The starting design is a 91-residue minibinder that lies edge to edge with a β-strand of its target, a GYD domain-containing protein from a Thermoplasmata archaeon. All structures and binding effects described here are computed, not measured.

Target sequence: MLFHVTHVHTPETCPSDDPERIKATFGKMLSIADELGVTVHSLYSNNIAHTMYMVVESDSAESISKMMDPTLKIAHAEISPIVDAHEVMNRLMENPSS

Starting design: SIAEEIHRLLSRLIPEIAESPAARDHIVAVLGTNGFKLVIELDKQGRKVETFSNAVVGKSLRIEYAPDGTVTVILSEDGKEVRRFTHNLNQ

A model of the two together, with the target as the first chain:
């Protein structure tokens, strides 16, 4: 199942100028994804908003929750279930007619 | 309906969710697959807080994990707490 993740930190907690903090937070988060059964399909950021966006795939929201643990001292995460919109739109356009 | 099924599940399992990691894993998976949005944060006491909510269903489930092993589960309907259960895993 696909999930969208919005990961938000603050200017005060931002690790961007410290490679060791980046490794310990976001680096660790990504490094444990595979053992938790979480596939990370994409990772993008809006640096001005101090926000990162991910699309991840997992059988369980709890695995995604555990994946976030290394980052929780600097950030919070919002995780929303999502679907493949191309699949949904294609299904809806298969409209029966007379 | 989904709302009725979720209500029955949560009403039955709230004590187990607080007491058992396996029950928590199960309910987290069920809520995630039923369109609940999950927010994960630390509170100011250092507890991990997981909040599952679905505005269409009008329910939220909050799970607080204290460092001392205390797990608190709070069910809210339309923004109001309707049930609470607490268990300490270290007793």
């Amino acid at each position: 199942m696909l999930f969208h993740v919005t990961h938000v930190h603050t200017p005060e907690t931002c690790p961007s100028d410290d490679p060791e903090r980046i490794k310990a937070t976001f680096g660790k988060m990504l490094s444990i994804a595979d053992e938790l059964g979480v596939t990370v399909h994409s990772l993008y950021s809006n640096n001005i908003a101090h926000t990162m966006y991910m699309v991840v795939e997992s059988d369980s929201a709890e695995s995604i929750s555990k994946m976030m643990d290394p980052t929780l001292k600097i950030a919070h995460a919002e995780i929303s279930p999502i679907v493949d919109a191309h699949e949904v739109m294609n299904r809806l356009m298969e409209n029966p007619s007379s | 309906s989904i709302a009725e099924e979720i209500h029955r599940l949560l009403s039955r399992l709230i004590p187990e969710i607080a007491e058992s990691p396996a029950a928590r894993d199960h309910i987290v998976a069920v809520l995630g697959t039923n369109g609940f949005k999950l927010v994960i944060e630390l509170d100011k006491q250092g507890r991990k807080v997981e909040t599952f909510s679905n505005a269409v269903v009008g329910k939220s489930l909050r799970i607080e994990y204290a460092p001392d092993g205390t797990v608190t589960v709070i069910l809210s309907e339309d923004g109001k707490e309707v049930r609470r259960f607490t268990h300490n895993l270290n007793q």

In the binder's first strand, Leu38 and Ile40 make backbone hydrogen bonds to target Ile79 and Ala77. Their side chains, with that of binder Leu42, cover a surface running from target Ile79 to Leu72 and Lys73. From the second strand, Lys48 and Glu50 reach the target helix at Ser65, while the binder's third helix rests against target Ala61 and Glu62. This is the first working design, the best so far against which a variant is judged.

The variant Lys37→Arg + Ile40→Arg comes out far behind in the prediction. Binder Lys37 had formed a salt bridge with target Glu78, and Ile40 had nestled among target Ser65, Leu72 and Ile79. The variant cannot be placed reliably on the target. Burying a long, charged side chain at position 40 is a plausible cause, but the two edits are not tested separately.

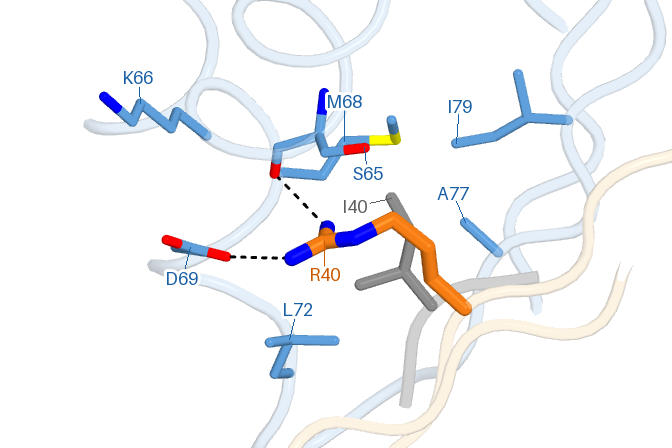
Binder Ile40→Arg, with the old side chain in gray, the new one in orange, and target residues including Ser65, Leu72 and Ile79 in blue. In every panel, a dashed line is a polar contact in that particular model; some don't hold up in repeat predictions, and the text doesn't count them.

Lys48→Trp falls far behind the working design. The lysine hydrogen-bonds to both side chain and backbone of target Ser65, pairs with the charge of Asp69 and lies against Leu72. With tryptophan, no dependable binding arrangement emerges, probably because a rigid, neutral ring cannot replace a flexible chain tipped with a positive charge.

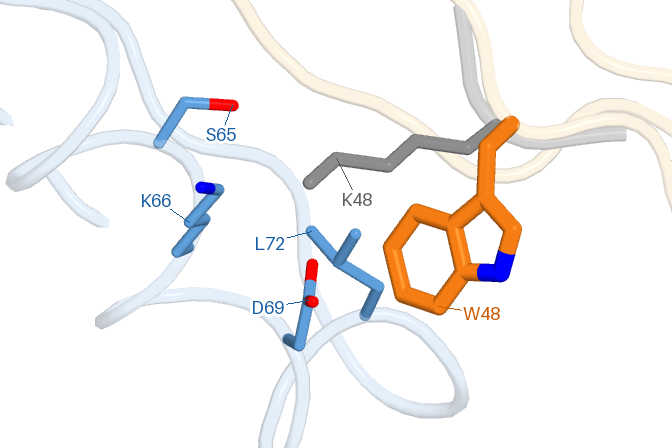
Binder Lys48→Trp, laid onto the earlier design's pose beside target Ser65, Lys66, Asp69 and Leu72.

With His7→Phe, the prediction comes out about level. Neither residue, in the binder's first helix, keeps a contact with the target. Elsewhere, binder Asp25 gains contacts with target Ser60 and Glu62, while target Glu78 loses its salt bridge to Lys37 and its packing with Val39. Level variants are not carried forward, so histidine stays.

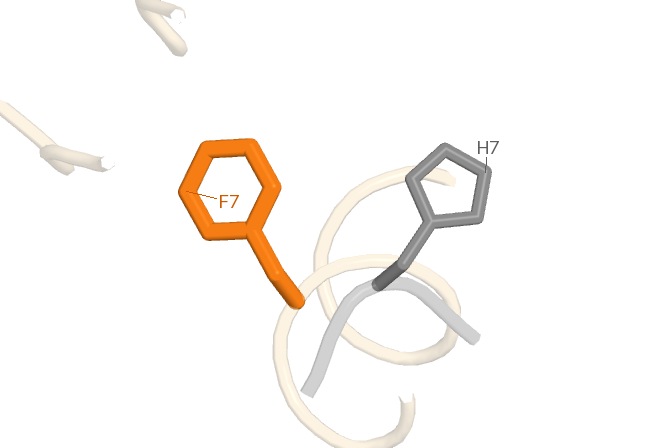
Binder His7→Phe, with the old binder laid onto the new pose.

Lys37→Asn also finishes level. The first strand gives up its salt bridge to target Glu78, and the asparagine instead hydrogen-bonds to Glu78 and Ser80. One polar interaction seems able to stand in for another here.

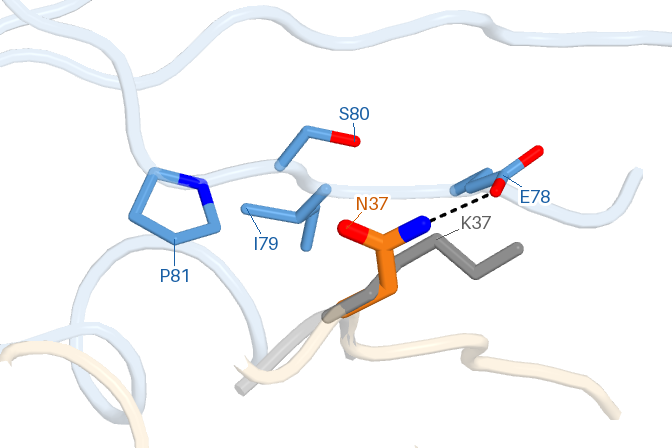
Binder Lys37→Asn beside target Glu78, Ile79, Ser80 and Pro81.

Thr33→Ser leaves the prediction essentially unchanged. This loop threonine only grazes target Met1, and serine, smaller by a methyl group, makes no lasting contact. There is apparently little to lose.

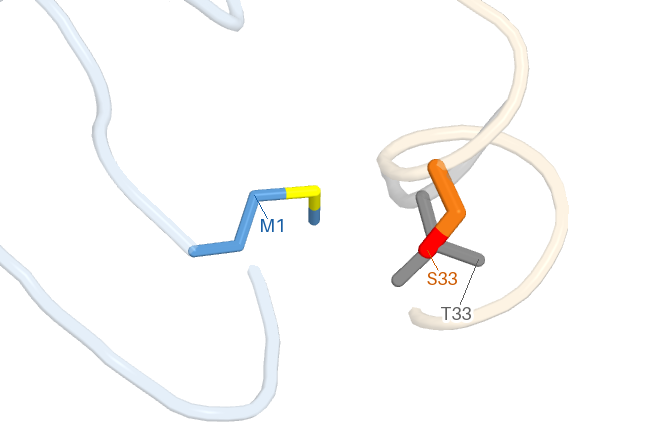
Binder Thr33→Ser near target Met1.

Arg24→Lys, in the third helix, comes out even with the working design. The positive charge is kept, but a marginal contact with target Glu62 disappears. Binder Ala29 picks up target Met1 and binder Val39 leaves target Glu78, with no evident net effect.

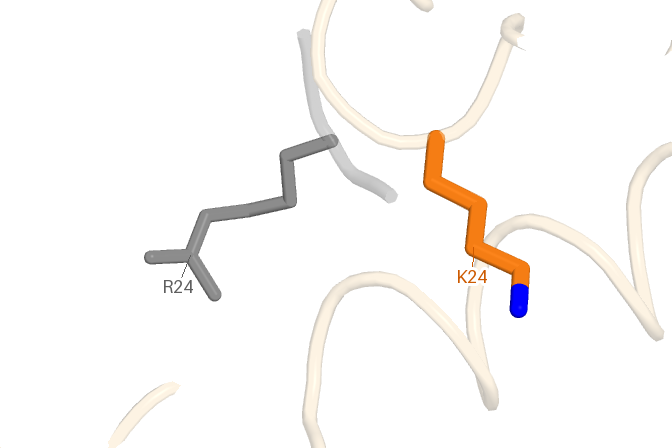
Binder Arg24→Lys, with the old binder superimposed on the new pose.

Val28→Asn ends up neither ahead nor behind. The valine, also in the third helix, rests on target Ala61, whereas asparagine just brushes Glu62. That small hydrophobic contact appears to be dispensable.

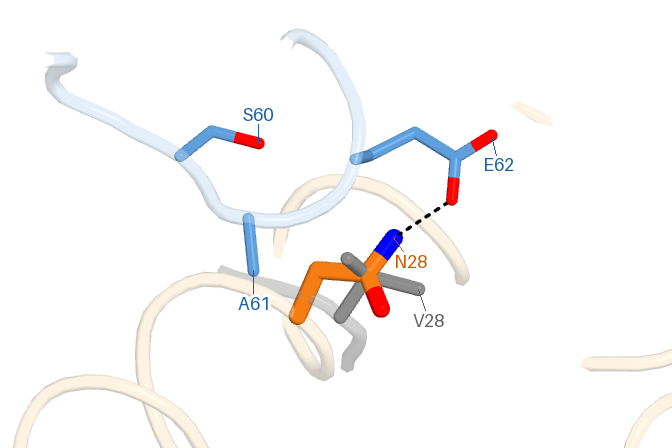
Binder Val28→Asn beside target Ser60, Ala61 and Glu62.

Val28→Lys comes out ahead in the prediction. In place of the contact with target Ala61, the longer side chain lies along Glu62 and forms a salt bridge with it. Since neutral asparagine brings no gain, the benefit probably comes from reach and complementary charge more than from polarity alone. Lys28 joins the working design.

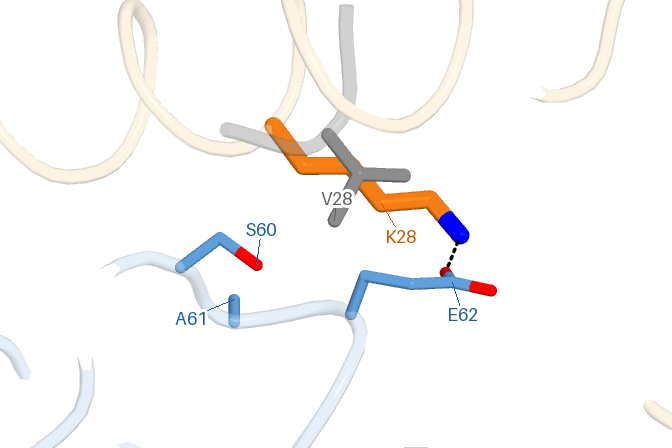
Binder Val28→Lys beside target Ser60, Ala61 and Glu62.

Glu41→Tyr runs level with this new working design. Both side chains, on the first strand, only skim target Leu72 and His76. An aromatic ring presumably adds little where so little of it meets the target.

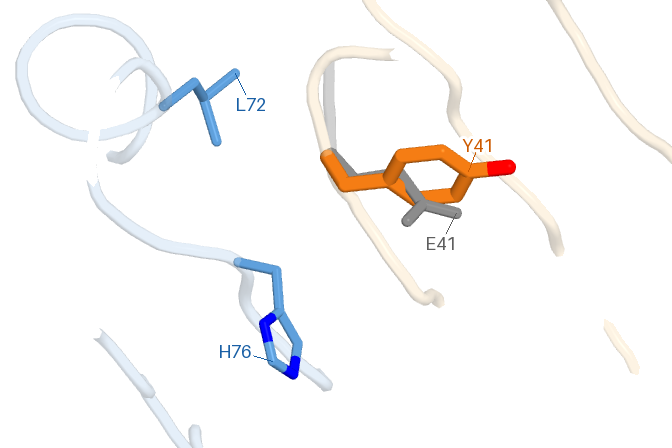
Binder Glu41→Tyr near target Leu72 and His76.

Leu42→Ile comes out behind. Leucine lies against both Leu72 and Lys73 of the target, while isoleucine keeps only Leu72. The two are equal in size and both hydrophobic, so shape is the likely explanation: isoleucine branches closer to the backbone and carries less bulk at its tip.

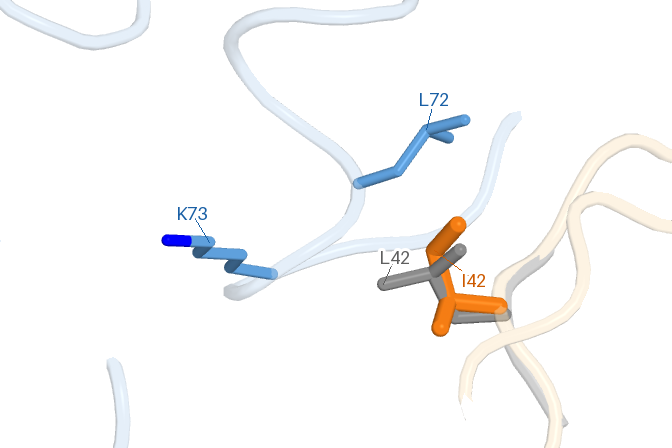
Binder Leu42→Ile beside target Leu72 and Lys73.

At the same position, Leu42→Arg drops far behind. Again target Leu72 is retained and Lys73 is lost. The larger penalty may reflect the cost of putting a positive charge against a hydrophobic residue and close to a target lysine.

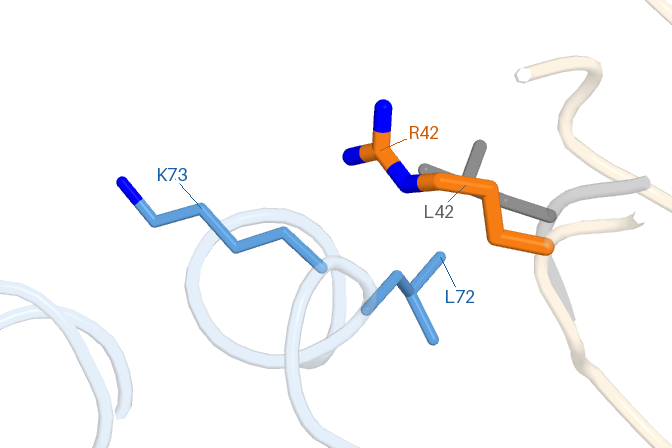
Binder Leu42→Arg beside target Leu72 and Lys73.

The prediction puts Lys28→Tyr + Ile40→Tyr far behind, and yields no trustworthy placement of the binder. The first edit removes the charge that pairs with target Glu62. The second puts a large ring where isoleucine now fits among target Ser65, Met68, Leu72 and Ile79. Crowding there could disrupt the strand pairing, although the loss cannot be assigned to either edit alone.

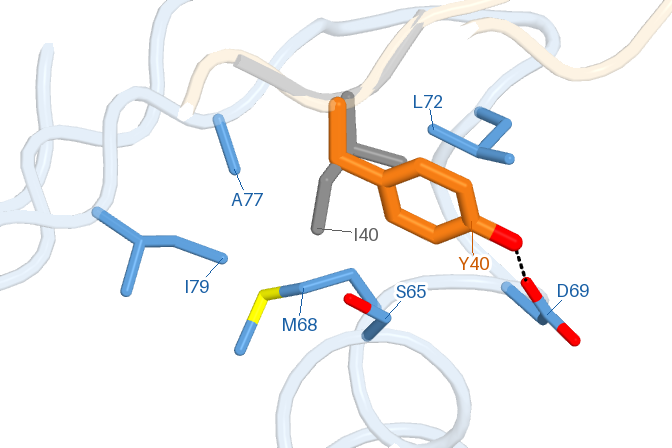
Binder Ile40→Tyr among target residues including Ser65, Met68, Leu72 and Ile79.

Ile40→Val + Glu77→Lys moves ahead in the prediction. Valine keeps the backbone hydrogen bond to target Ala77 and the contacts with Ser65 and Leu72, but no longer reaches Met68 or Ile79. Binder position 77, on the fourth strand, has no persistent target contact before or after its charge is reversed. The contacts do not explain the gain, and both edits pass into the working design together.

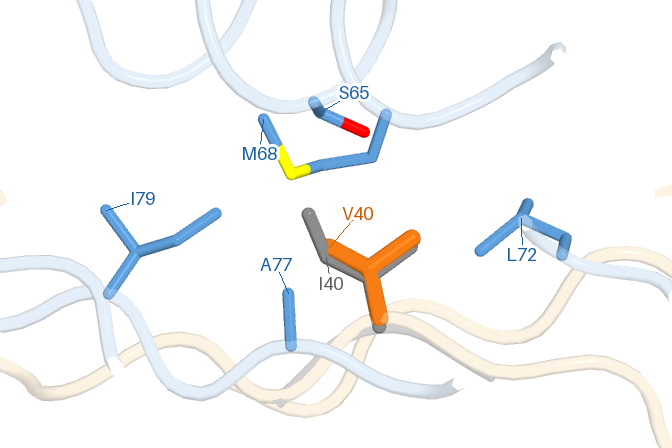
Binder Ile40→Val among target Ser65, Met68, Leu72, Ala77 and Ile79.

Leu38→Tyr + Leu42→Trp lands far behind. Both aromatics keep the leucines' partners: target Ile79 at position 38, and target Leu72 and Lys73 at position 42. Elsewhere, binder Arg24 and Asp25 gain contacts along target Ser60 to Glu62, while binder Lys37 loses its salt bridge to Glu78. The bulkier rings may make the binder sit differently, but their separate effects are unknown.

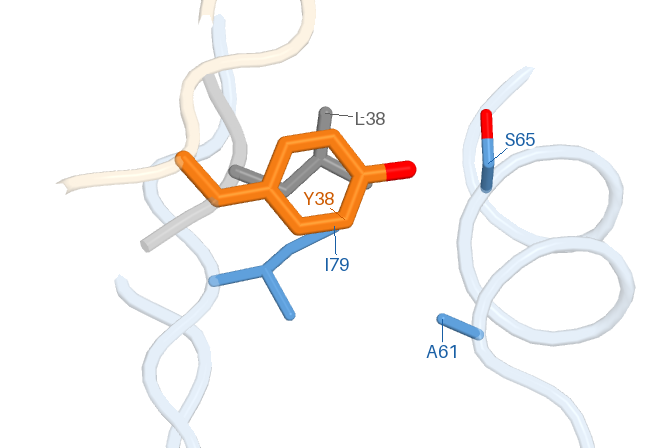
Binder Leu38→Tyr beside target Ala61, Ser65 and Ile79.

Lys48→Glu comes out far behind. Glutamate still touches target Leu72, but the hydrogen bonds to Ser65 are gone, and the salt bridge with Asp69 gives way to two negative charges close together. Taken with the tryptophan variant, this suggests that the site needs a positively charged hydrogen-bond donor.

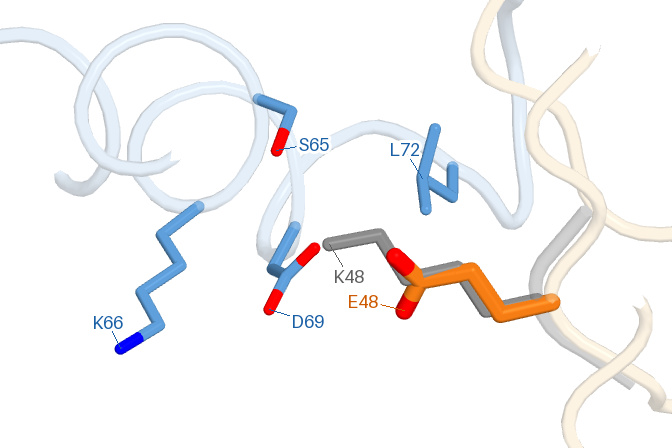
Binder Lys48→Glu beside target Ser65, Lys66, Asp69 and Leu72.

With Phe36→Met, the design falls behind. Either loop residue makes only glancing contact with target Ile79 and Pro81, and binder Thr33 even gains a contact with target Met1. These contacts leave the loss unexplained, though the ring may help shape the binder's loop.

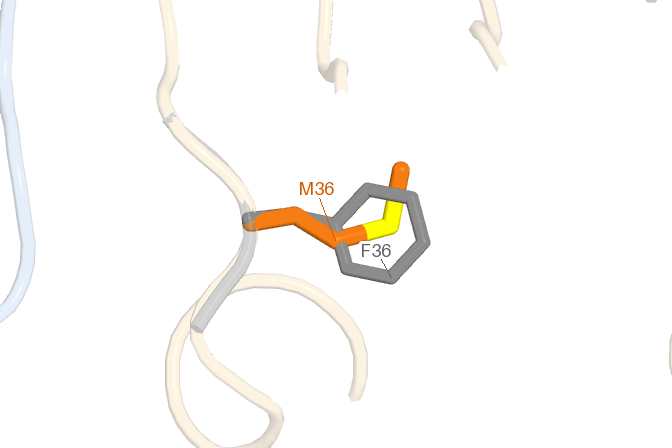
Phe36→Met in a loop of the binder.

Leu38→His trails far behind in the prediction. Histidine preserves both the backbone hydrogen bond and the packing with target Ile79. However, binder Val40 loses target Ser65, and binder Arg24 and Asp25 gain the same contacts as in the variant containing Tyr38. A flat, more polar ring probably suits this hydrophobic spot less well than leucine, even with the backbone bond intact.

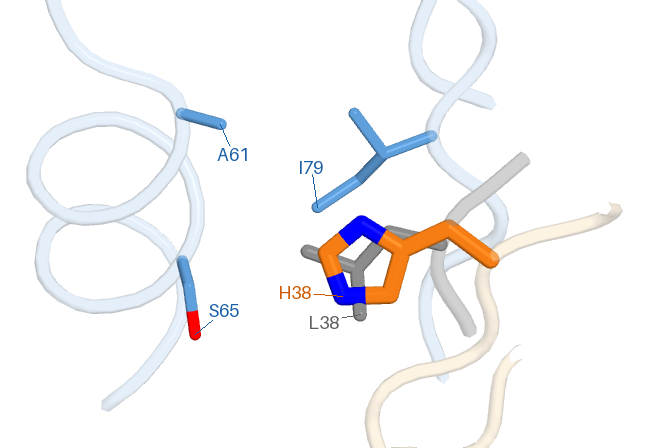
Binder Leu38→His beside target Ala61, Ser65 and Ile79.

Gly35→Asp comes out ahead. The loop glycine lightly touches target Pro81, whereas aspartate has no stable target partner. The other changes lie farther away: Ile2, in the binder's first helix, now meets target Met1, Ser60 and Ala61, while binder Lys28 and Lys37 lose their salt bridges to Glu62 and Glu78. Replacing a flexible glycine may alter the loop and, indirectly, how the binder sits. Asp35 is carried forward.

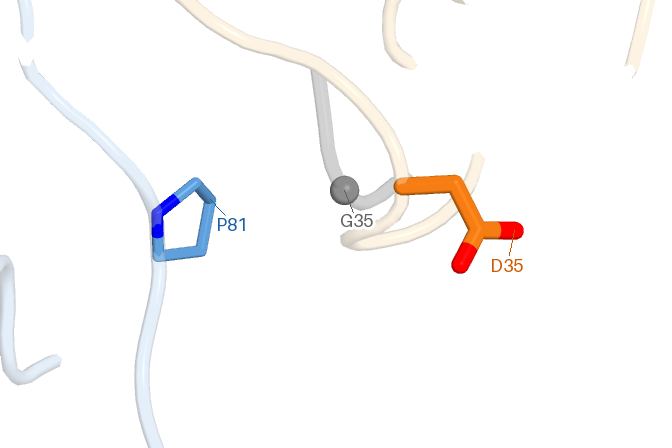
Binder Gly35→Asp near target Pro81.

Val40→Ile comes out level with the working design, so valine stays. The restored isoleucine regains target Met68 and Ile79 and keeps the backbone bond to Ala77, yet the extra packing brings no predicted advantage. In this setting either β-branched residue serves, which cautions against crediting the earlier paired gain to valine alone.

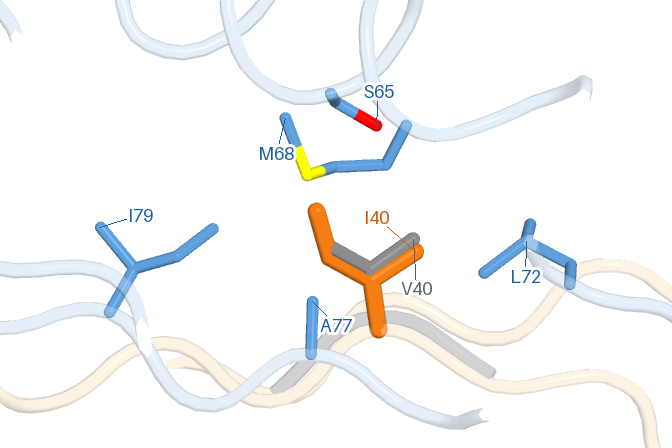
Binder Val40→Ile among target Ser65, Met68, Leu72, Ala77 and Ile79.

The best design overall carries Val28→Lys + Gly35→Asp + Ile40→Val + Glu77→Lys. It comes out far ahead of the starting design in the prediction, and its interface is modelled with confidence.

Final design: SIAEEIHRLLSRLIPEIAESPAARDHIKAVLGTNDFKLVVELDKQGRKVETFSNAVVGKSLRIEYAPDGTVTVILSKDGKEVRRFTHNLNQ

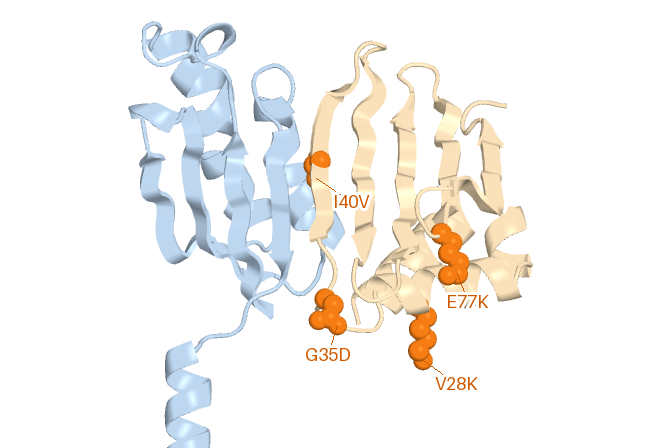
The final complex, with the target in pale blue, the binder in pale orange, and side chains that differ from the start as orange spheres.

Against this target, the predictions favor a binder strand that pairs with the backbone of target Ala77 and Ile79 and presents modest aliphatic side chains. They prefer leucine at binder position 38 against target Ile79, valine or isoleucine at 40 against Ser65 and Leu72, and leucine at 42 against Leu72 and Lys73. On the neighboring strand, they favor Lys48, which engages target Ser65, Asp69 and Leu72 at once, while binder Glu50 adds a hydrogen bond to Ser65.

Around this core, the final model places the binder's first helix, through Ile2, Glu5, Ile6 and Leu9, over target Met1 and Ser60 to Glu62. Binder Asn34 and Phe36 lie on target Pro81, and binder Phe52 on Ala61. Of these binder positions only 36 is tested, with phenylalanine preferred to methionine. Aspartate is favored over glycine at 35, apparently indirectly, and lysine at 28 helps when introduced, although its salt bridge does not persist. Binder positions 7, 24, 33, 37 and 41 tolerate the single edits tried.

The predictions disfavor replacing Lys48 with an acidic or bulky neutral residue, and changing even the branching of Leu42. Every variant with a charge or an aromatic ring at binder position 38, 40 or 42 comes out far behind, though several of these carry a second edit.